Biochemist: A phenylalanine on one of the target's helices, with binder side chains gathered around its ring, marks this site. The target is a bacteriocin immunity protein from Weissella, and the binder is an 89-residue helical minibinder.

The target sequence is: MFFNKQRRIDRLERAQVLDAVMGLQQVLNEADVINELLLVAQRVATRMERGEDARRWANRLVAYIDFSVFNRTFTLPDGAAPYVAQLREIGKLAGVNGAYRTDYGSAAQF

The starting binder is: MKKSIEKSEKLLREIIVLLEKGDPADNPTIYAKIDEIEALLSGFPKGVRYSLSALAVMIIRQIESDPDPEYLQLVKYEINKFIKLLKSQ

Modelled complex:
Amino acid sequence: MFFNKQRRIDRLERAQVLDAVMGLQQVLNEADVINELLLVAQRVATRMERGEDARRWANRLVAYIDFSVFNRTFTLPDGAAPYVAQLREIGKLAGVNGAYRTDYGSAAQF
Amino acid sequence: MKKSIEKSEKLLREIIVLLEKGDPADNPTIYAKIDEIEALLSGFPKGVRYSLSALAVMIIRQIESDPDPEYLQLVKYEINKFIKLLKSQ
């Protein structure tokens, strides 16, 4: 029953995304960084708990972070790097999934 | 400002060449070029910096995902569009 392997992978990926967004929130809180990313991370965590697609939401979150950092909307403490890297590894498995967008930095997508 | 535009255009065209080659070994070089362009344009108007940020996301999606020829053409189109924006400054 090889479809059981895919269901295990899906669960593992959701757990990894959940762990990463929780770690990201903890790093931001410890650095006294209060910004929109805290809210976005919480919404992604909720979506993982509801069983939503880990690859798609990690992909969107990483694009949001990349845009926001490049655009200087916020900066990340150094401790955030491993959690962002974990999200990126999972998110890249979604490919270029989704419609072409120009609003990568919008929290409303979450 | 004219020298920053010329250097940024050169870097963007180099990124196009690397994207067409499609070799993952070049990904660190592409990241470094994006960072250099960001630094060169940091004093530019918000609209230019916003466009660069969106373009950077598109380039990253192309190099971090499975190959997609249609998306590559879109990224190249957006790079050329951004070059035109820079030259109009």

How should I read the effect of each substitution in the binder?

Structural biologist: All structures and outcomes here are computed predictions, and none is confirmed by experiment.

Biochemist: What does Arg61 to Met do, in helix 3?

Structural biologist: It is predicted to diminish binding. Arg61 donates a hydrogen bond to the target's Asn59, which methionine's uncharged side chain cannot do. That loss may be the cause, but the variant cannot be placed reliably on the target, so its contacts are unknown.

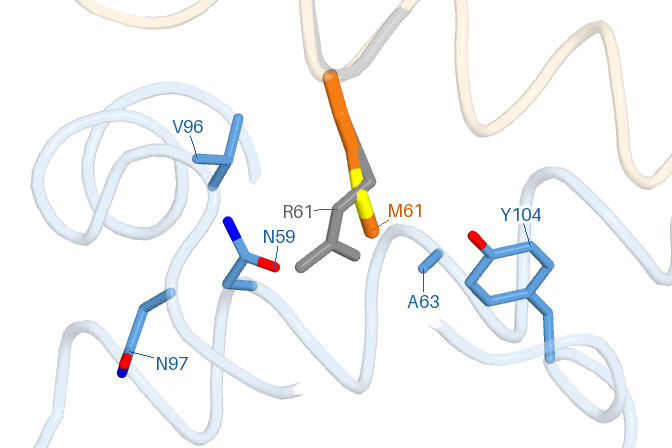
Arg61 to Met is overlaid on the earlier pose, with the old side chain gray, the new one orange and target residues, including Asn59 and Val96, blue. In every panel, a dashed line is a polar contact in that particular model; only those that persist from model to model count as bonds in the text.

Biochemist: And Tyr50 to Ile together with Arg61 to Glu?

Structural biologist: The modelled interface deteriorates, leaving no dependable pose. In the starting helix 3, Tyr50 lies against the target's Phe67 and Arg61 bonds to its Asn59. Removing the aromatic ring or reversing the charge could each be responsible.

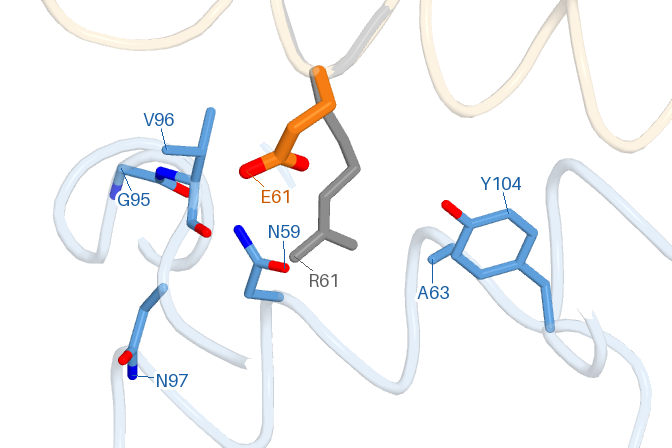
Arg61 to Glu is overlaid on the earlier pose near target Asn59 and Gly95.

Biochemist: What about Val57 to Met, in the same helix?

Structural biologist: Predicted binding diminishes. Val57 nestles among the target's Ala63, Asp66, Phe67 and Tyr104. The variant's placement is uncertain, but a space that suits compact valine may be too tight for the longer methionine.

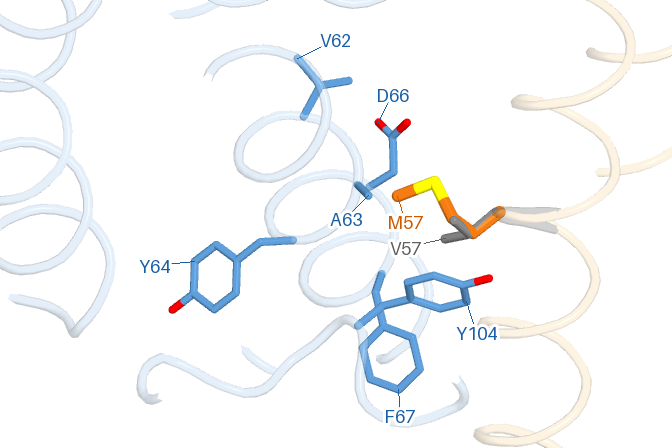
Val57 to Met is overlaid on the earlier pose among target Ala63, Asp66, Phe67 and Tyr104.

Biochemist: How does Ala54 to Ile fare with Leu74 to Phe?

Structural biologist: The pair is predicted to diminish binding, so the start remains the running best. Ala54 in helix 3 touches the target's Tyr104, and Leu74 in helix 4 its Tyr100. Both substitutions add bulk, so crowding is plausible, though there is no trustworthy pose to show where.

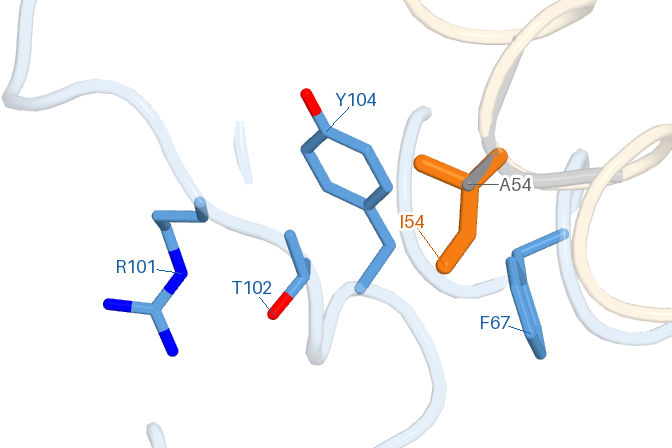
Ala54 to Ile is overlaid on the earlier pose near target Phe67 and Tyr104.

Biochemist: What happens with Ile34 to Leu, in helix 2?

Structural biologist: The modelled interface improves greatly, and this becomes the running best. Isoleucine rests on the target's Phe70, that helical phenylalanine, whereas leucine only grazes it, and the binder shifts. Its Tyr50 and Arg61 gain hydrogen bonds to the target backbone at Thr102 and Gly95, respectively, while contacts with target Asn59, Asn71 and Tyr100 are lost. Moving the side chain's branch point may let the whole binder settle more favorably.

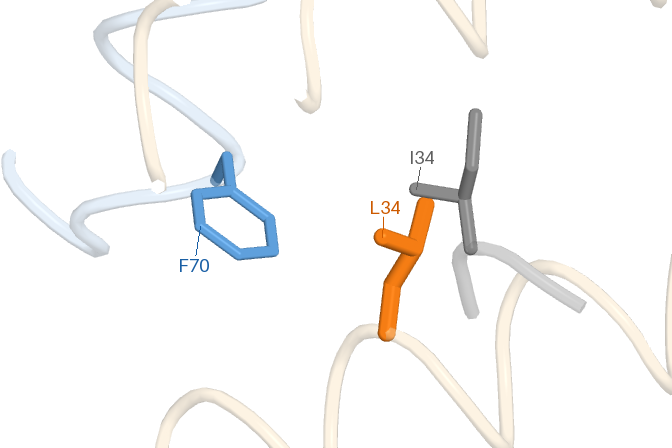
Ile34 to Leu is shown beside target Phe70.

Biochemist: On that background, what of Tyr50 to His with Asp66 to Glu?

Structural biologist: Together they diminish predicted binding. His50 still meets the target's Phe67 but lacks tyrosine's hydrogen bonds to the backbone of target Arg101 and Thr102, perhaps for want of reach. In the binder's loop, Asp66 forms a salt bridge with target Lys92, whereas Glu66 only brushes that lysine and nearby Glu89. Either loss could matter.

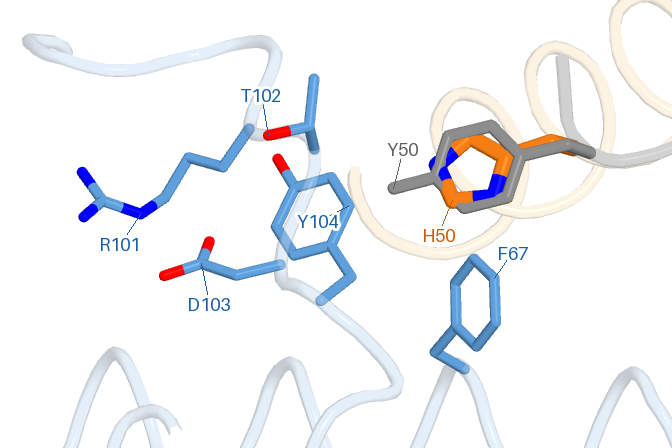
Tyr50 to His is shown with target Phe67, Arg101 and Thr102.

Biochemist: And Arg61 to Asn with Glu78 to Gln?

Structural biologist: The modelled interface deteriorates sharply, with no reliable placement. Arg61 reaches the backbone of target Gly95, while Glu78 in helix 4 has no lasting partner on the target. I suspect asparagine is too short, although this trial cannot separate the substitutions.

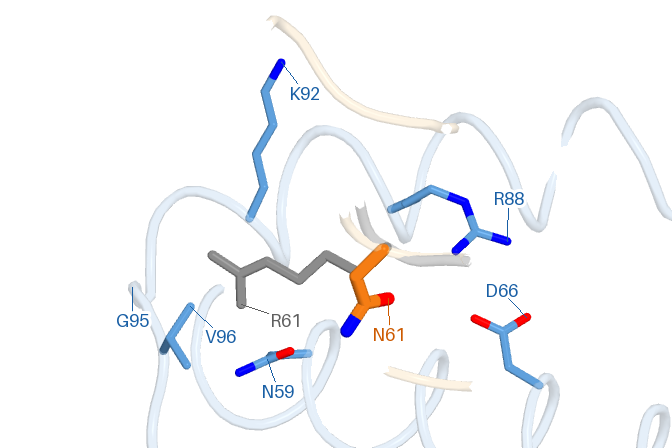
Arg61 to Asn is overlaid on the earlier pose near target Lys92 and Gly95.

Biochemist: What does Leu34 to Gln do?

Structural biologist: It is predicted to diminish binding greatly, and the pose becomes uncertain. Leucine's light touch on target Phe70 hardly explains so large an effect. Polar glutamine may disturb the hydrophobic packing that positions helix 2.

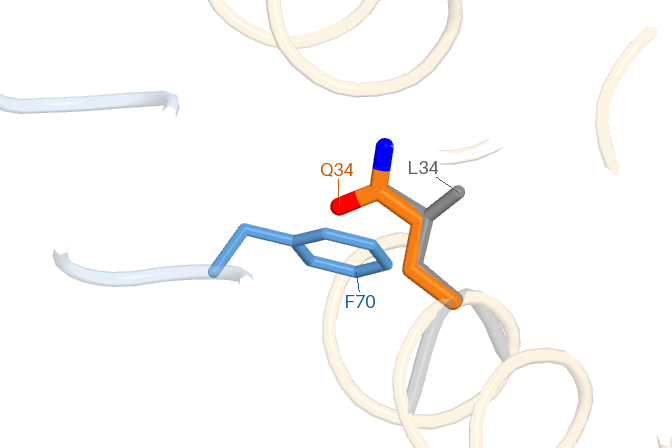
Leu34 to Gln is overlaid on the earlier pose beside target Phe70.

Biochemist: How about Glu64 to Tyr, at the end of helix 3?

Structural biologist: Predicted binding is essentially unchanged, so Glu64 stays. Either side chain leans on the target's Arg88. The pose shifts, trading hydrogen bonds to the backbone of target Thr102 and Gly95 for contacts with its Asn59 and Asn71, and the gains may offset the losses.

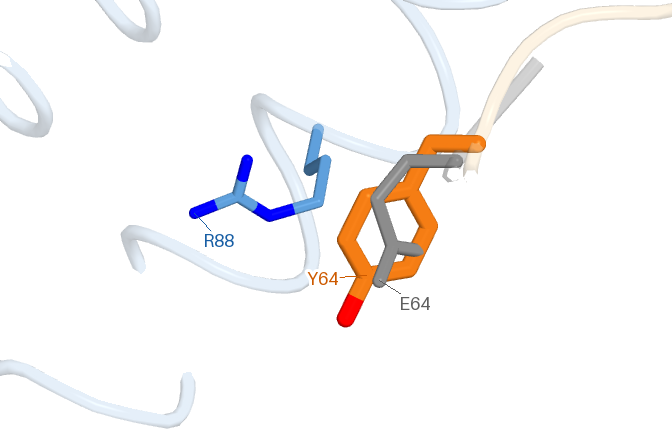
Glu64 to Tyr is shown beside target Arg88, with the old binder overlaid on the new pose.

Biochemist: And Asp66 to Thr, in the binder's adjoining loop?

Structural biologist: That is predicted to boost binding, and it joins Leu34 in the running best. The salt bridge to target Lys92 gives way to hydrogen bonds from the Thr66 backbone to target Glu89 and Lys92, and threonine's side chain also bonds to Glu89. The binder's Ser65 now engages target Arg88 and Lys92, and its Tyr50 bonds to the backbone of target Tyr104. A neutral hydroxyl probably sits more comfortably beside the target's glutamate than another negative charge does.

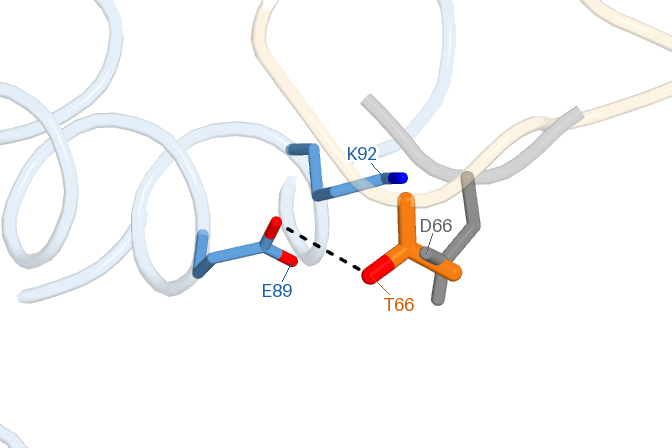
Asp66 to Thr is shown with target Glu89 and Lys92.

Biochemist: What comes of Ala56 to Thr with Asp68 to Pro?

Structural biologist: The modelled interface deteriorates badly. Ala56 in helix 3 sits against target Phe70, and Asp68 in the loop skims target Lys92. Threonine might crowd the ring, or proline might distort the loop, but no credible pose emerges to distinguish them.

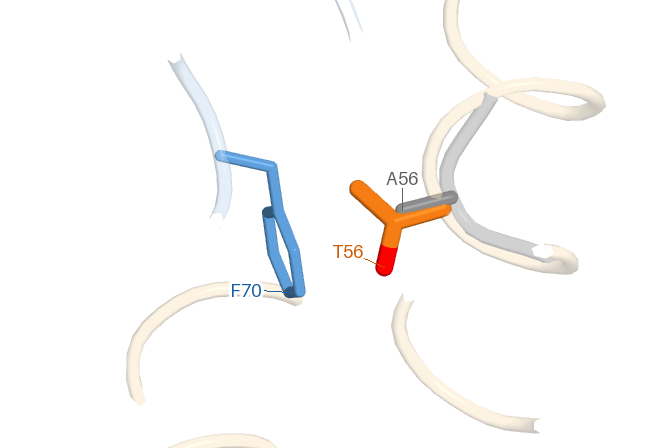
Ala56 to Thr is overlaid on the earlier pose beside target Phe70.

Biochemist: What about Leu74 to Gly, in helix 4?

Structural biologist: Predicted binding diminishes steeply. Leucine covers the target's Val96, while glycine makes no sustained contact. The binder's Ser65 also loses its packing against target Arg88 and Lys92, and its Arg61 switches from target Gly95 to Asn59. Besides removing a hydrophobic contact, glycine may loosen the helix.

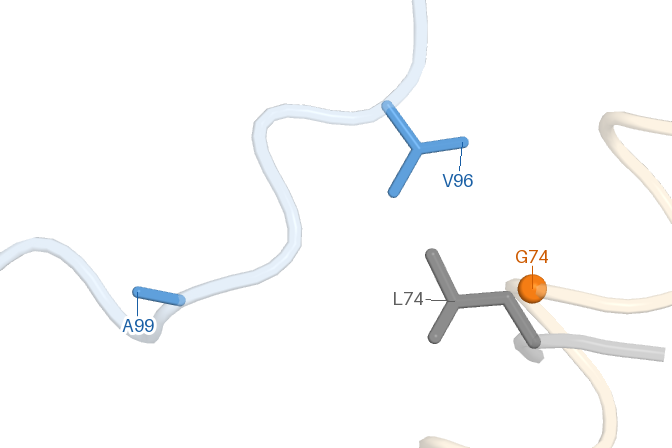
Leu74 to Gly is shown with target Val96 and Ala99.

Biochemist: How does Glu38 to Lys fare with Ala54 to Val?

Structural biologist: The modelled interface improves, and both enter the running best. In helix 2, Lys38 keeps glutamate's contact with target Phe70 and adds a hydrogen bond to that residue's backbone, although a salt bridge with target Arg72 becomes a close approach of like charges. Val54, like alanine, rests on target Tyr104 and may cover it more fully. Neither substitution is tried alone, so the credit cannot be assigned.

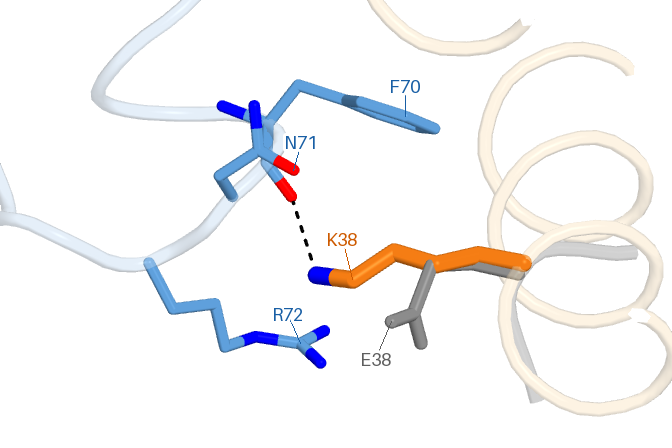
Glu38 to Lys is shown with target Phe70, Asn71 and Arg72.

Biochemist: And Thr66 to Asn, in the loop?

Structural biologist: This substitution is predicted to diminish binding. Threonine's hydrogen bonds to target Glu89 and Lys92 disappear, and asparagine finds no stable partner. The binder's Tyr50 also loses contact with target Arg101 and Thr102. Polarity alone seems insufficient, and threonine's branched shape may help position the loop.

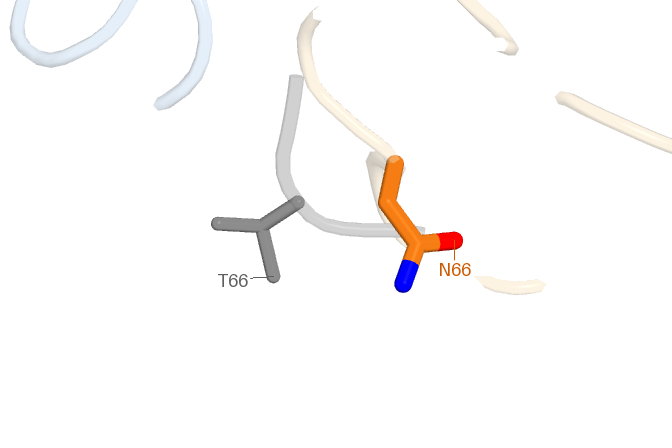
Thr66 to Asn is shown with the old binder overlaid on the new pose and no target residue near enough to draw.

Biochemist: What does Ser51 to Ala do, in helix 3?

Structural biologist: The modelled interface holds about level, and Ser51 is retained. Neither residue consistently touches the target, which probably explains why the hydroxyl makes little difference.

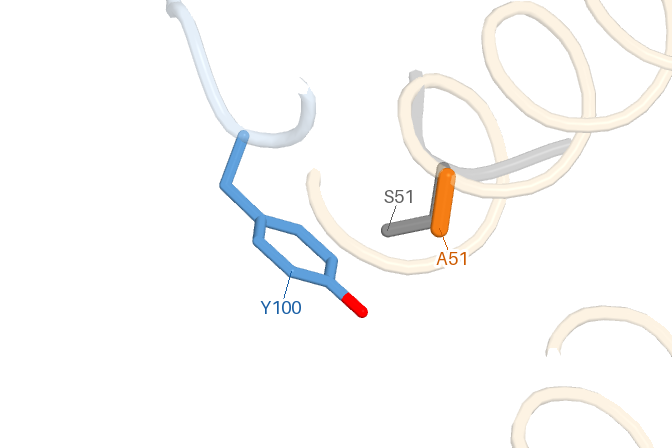
Ser51 to Ala is shown near target Tyr100.

Biochemist: What about Ile60 to His with Pro67 to Glu?

Structural biologist: They are predicted to diminish binding severely. Histidine, like isoleucine, lies against the target's Asp66 from helix 3, and neither residue at loop position 67 holds a target contact. Yet the pose shifts, breaking the salt bridge from binder Asp35 to target Arg72 and parting binder Tyr50 from target Arg101. Histidine's shape or the loss of proline's rigidity could be behind it.

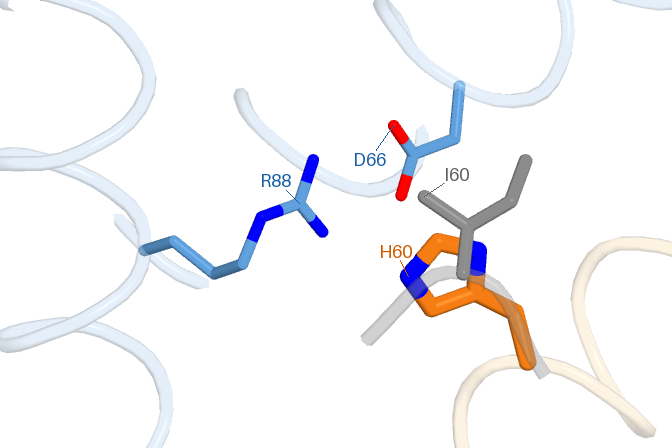
Ile60 to His is shown with target Asp66 and Arg88.

Biochemist: Which design is best overall?

Structural biologist: The one carrying Ile34 to Leu, Glu38 to Lys, Ala54 to Val and Asp66 to Thr. Its interface is confidently modelled and greatly improved over the start.

Its sequence is: MKKSIEKSEKLLREIIVLLEKGDPADNPTIYAKLDEIKALLSGFPKGVRYSLSVLAVMIIRQIESTPDPEYLQLVKYEINKFIKLLKSQ

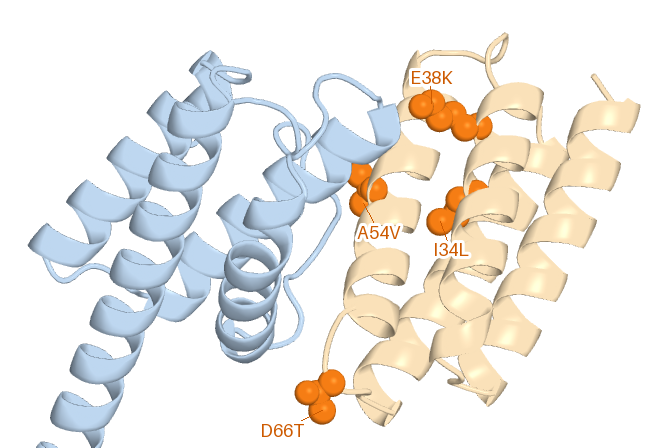
The whole final complex shows the target in pale blue and the binder in pale orange, with side chains that differ from the start as orange spheres.

Biochemist: So what does this target want from a binder?

Structural biologist: The predictions favor closely fitted nonpolar side chains on its aromatic surface: the binder's Leu34 and Ala56 against target Phe70, its Val57 against target Phe67 and Tyr104, and its Val54 against that same tyrosine. Val54 and Lys38 are supported only as a pair. The binder's Leu74 extends the hydrophobic contact to target Val96.

Around that surface they favor hydrogen bonds, with the binder's long Tyr50 and Arg61 reaching the target backbone and its small, neutral Thr66 meeting target Glu89 and Lys92. Binder positions 51 and 64 tolerate the alternatives tried. The predictions argue against glutamine at binder position 34, methionine at 57 or 61, asparagine at 66 and glycine at 74. Less certainly, since the evidence comes from paired substitutions, they discourage replacing the binder's Tyr50, Ala56 or Ile60, or adding or removing proline in its loop.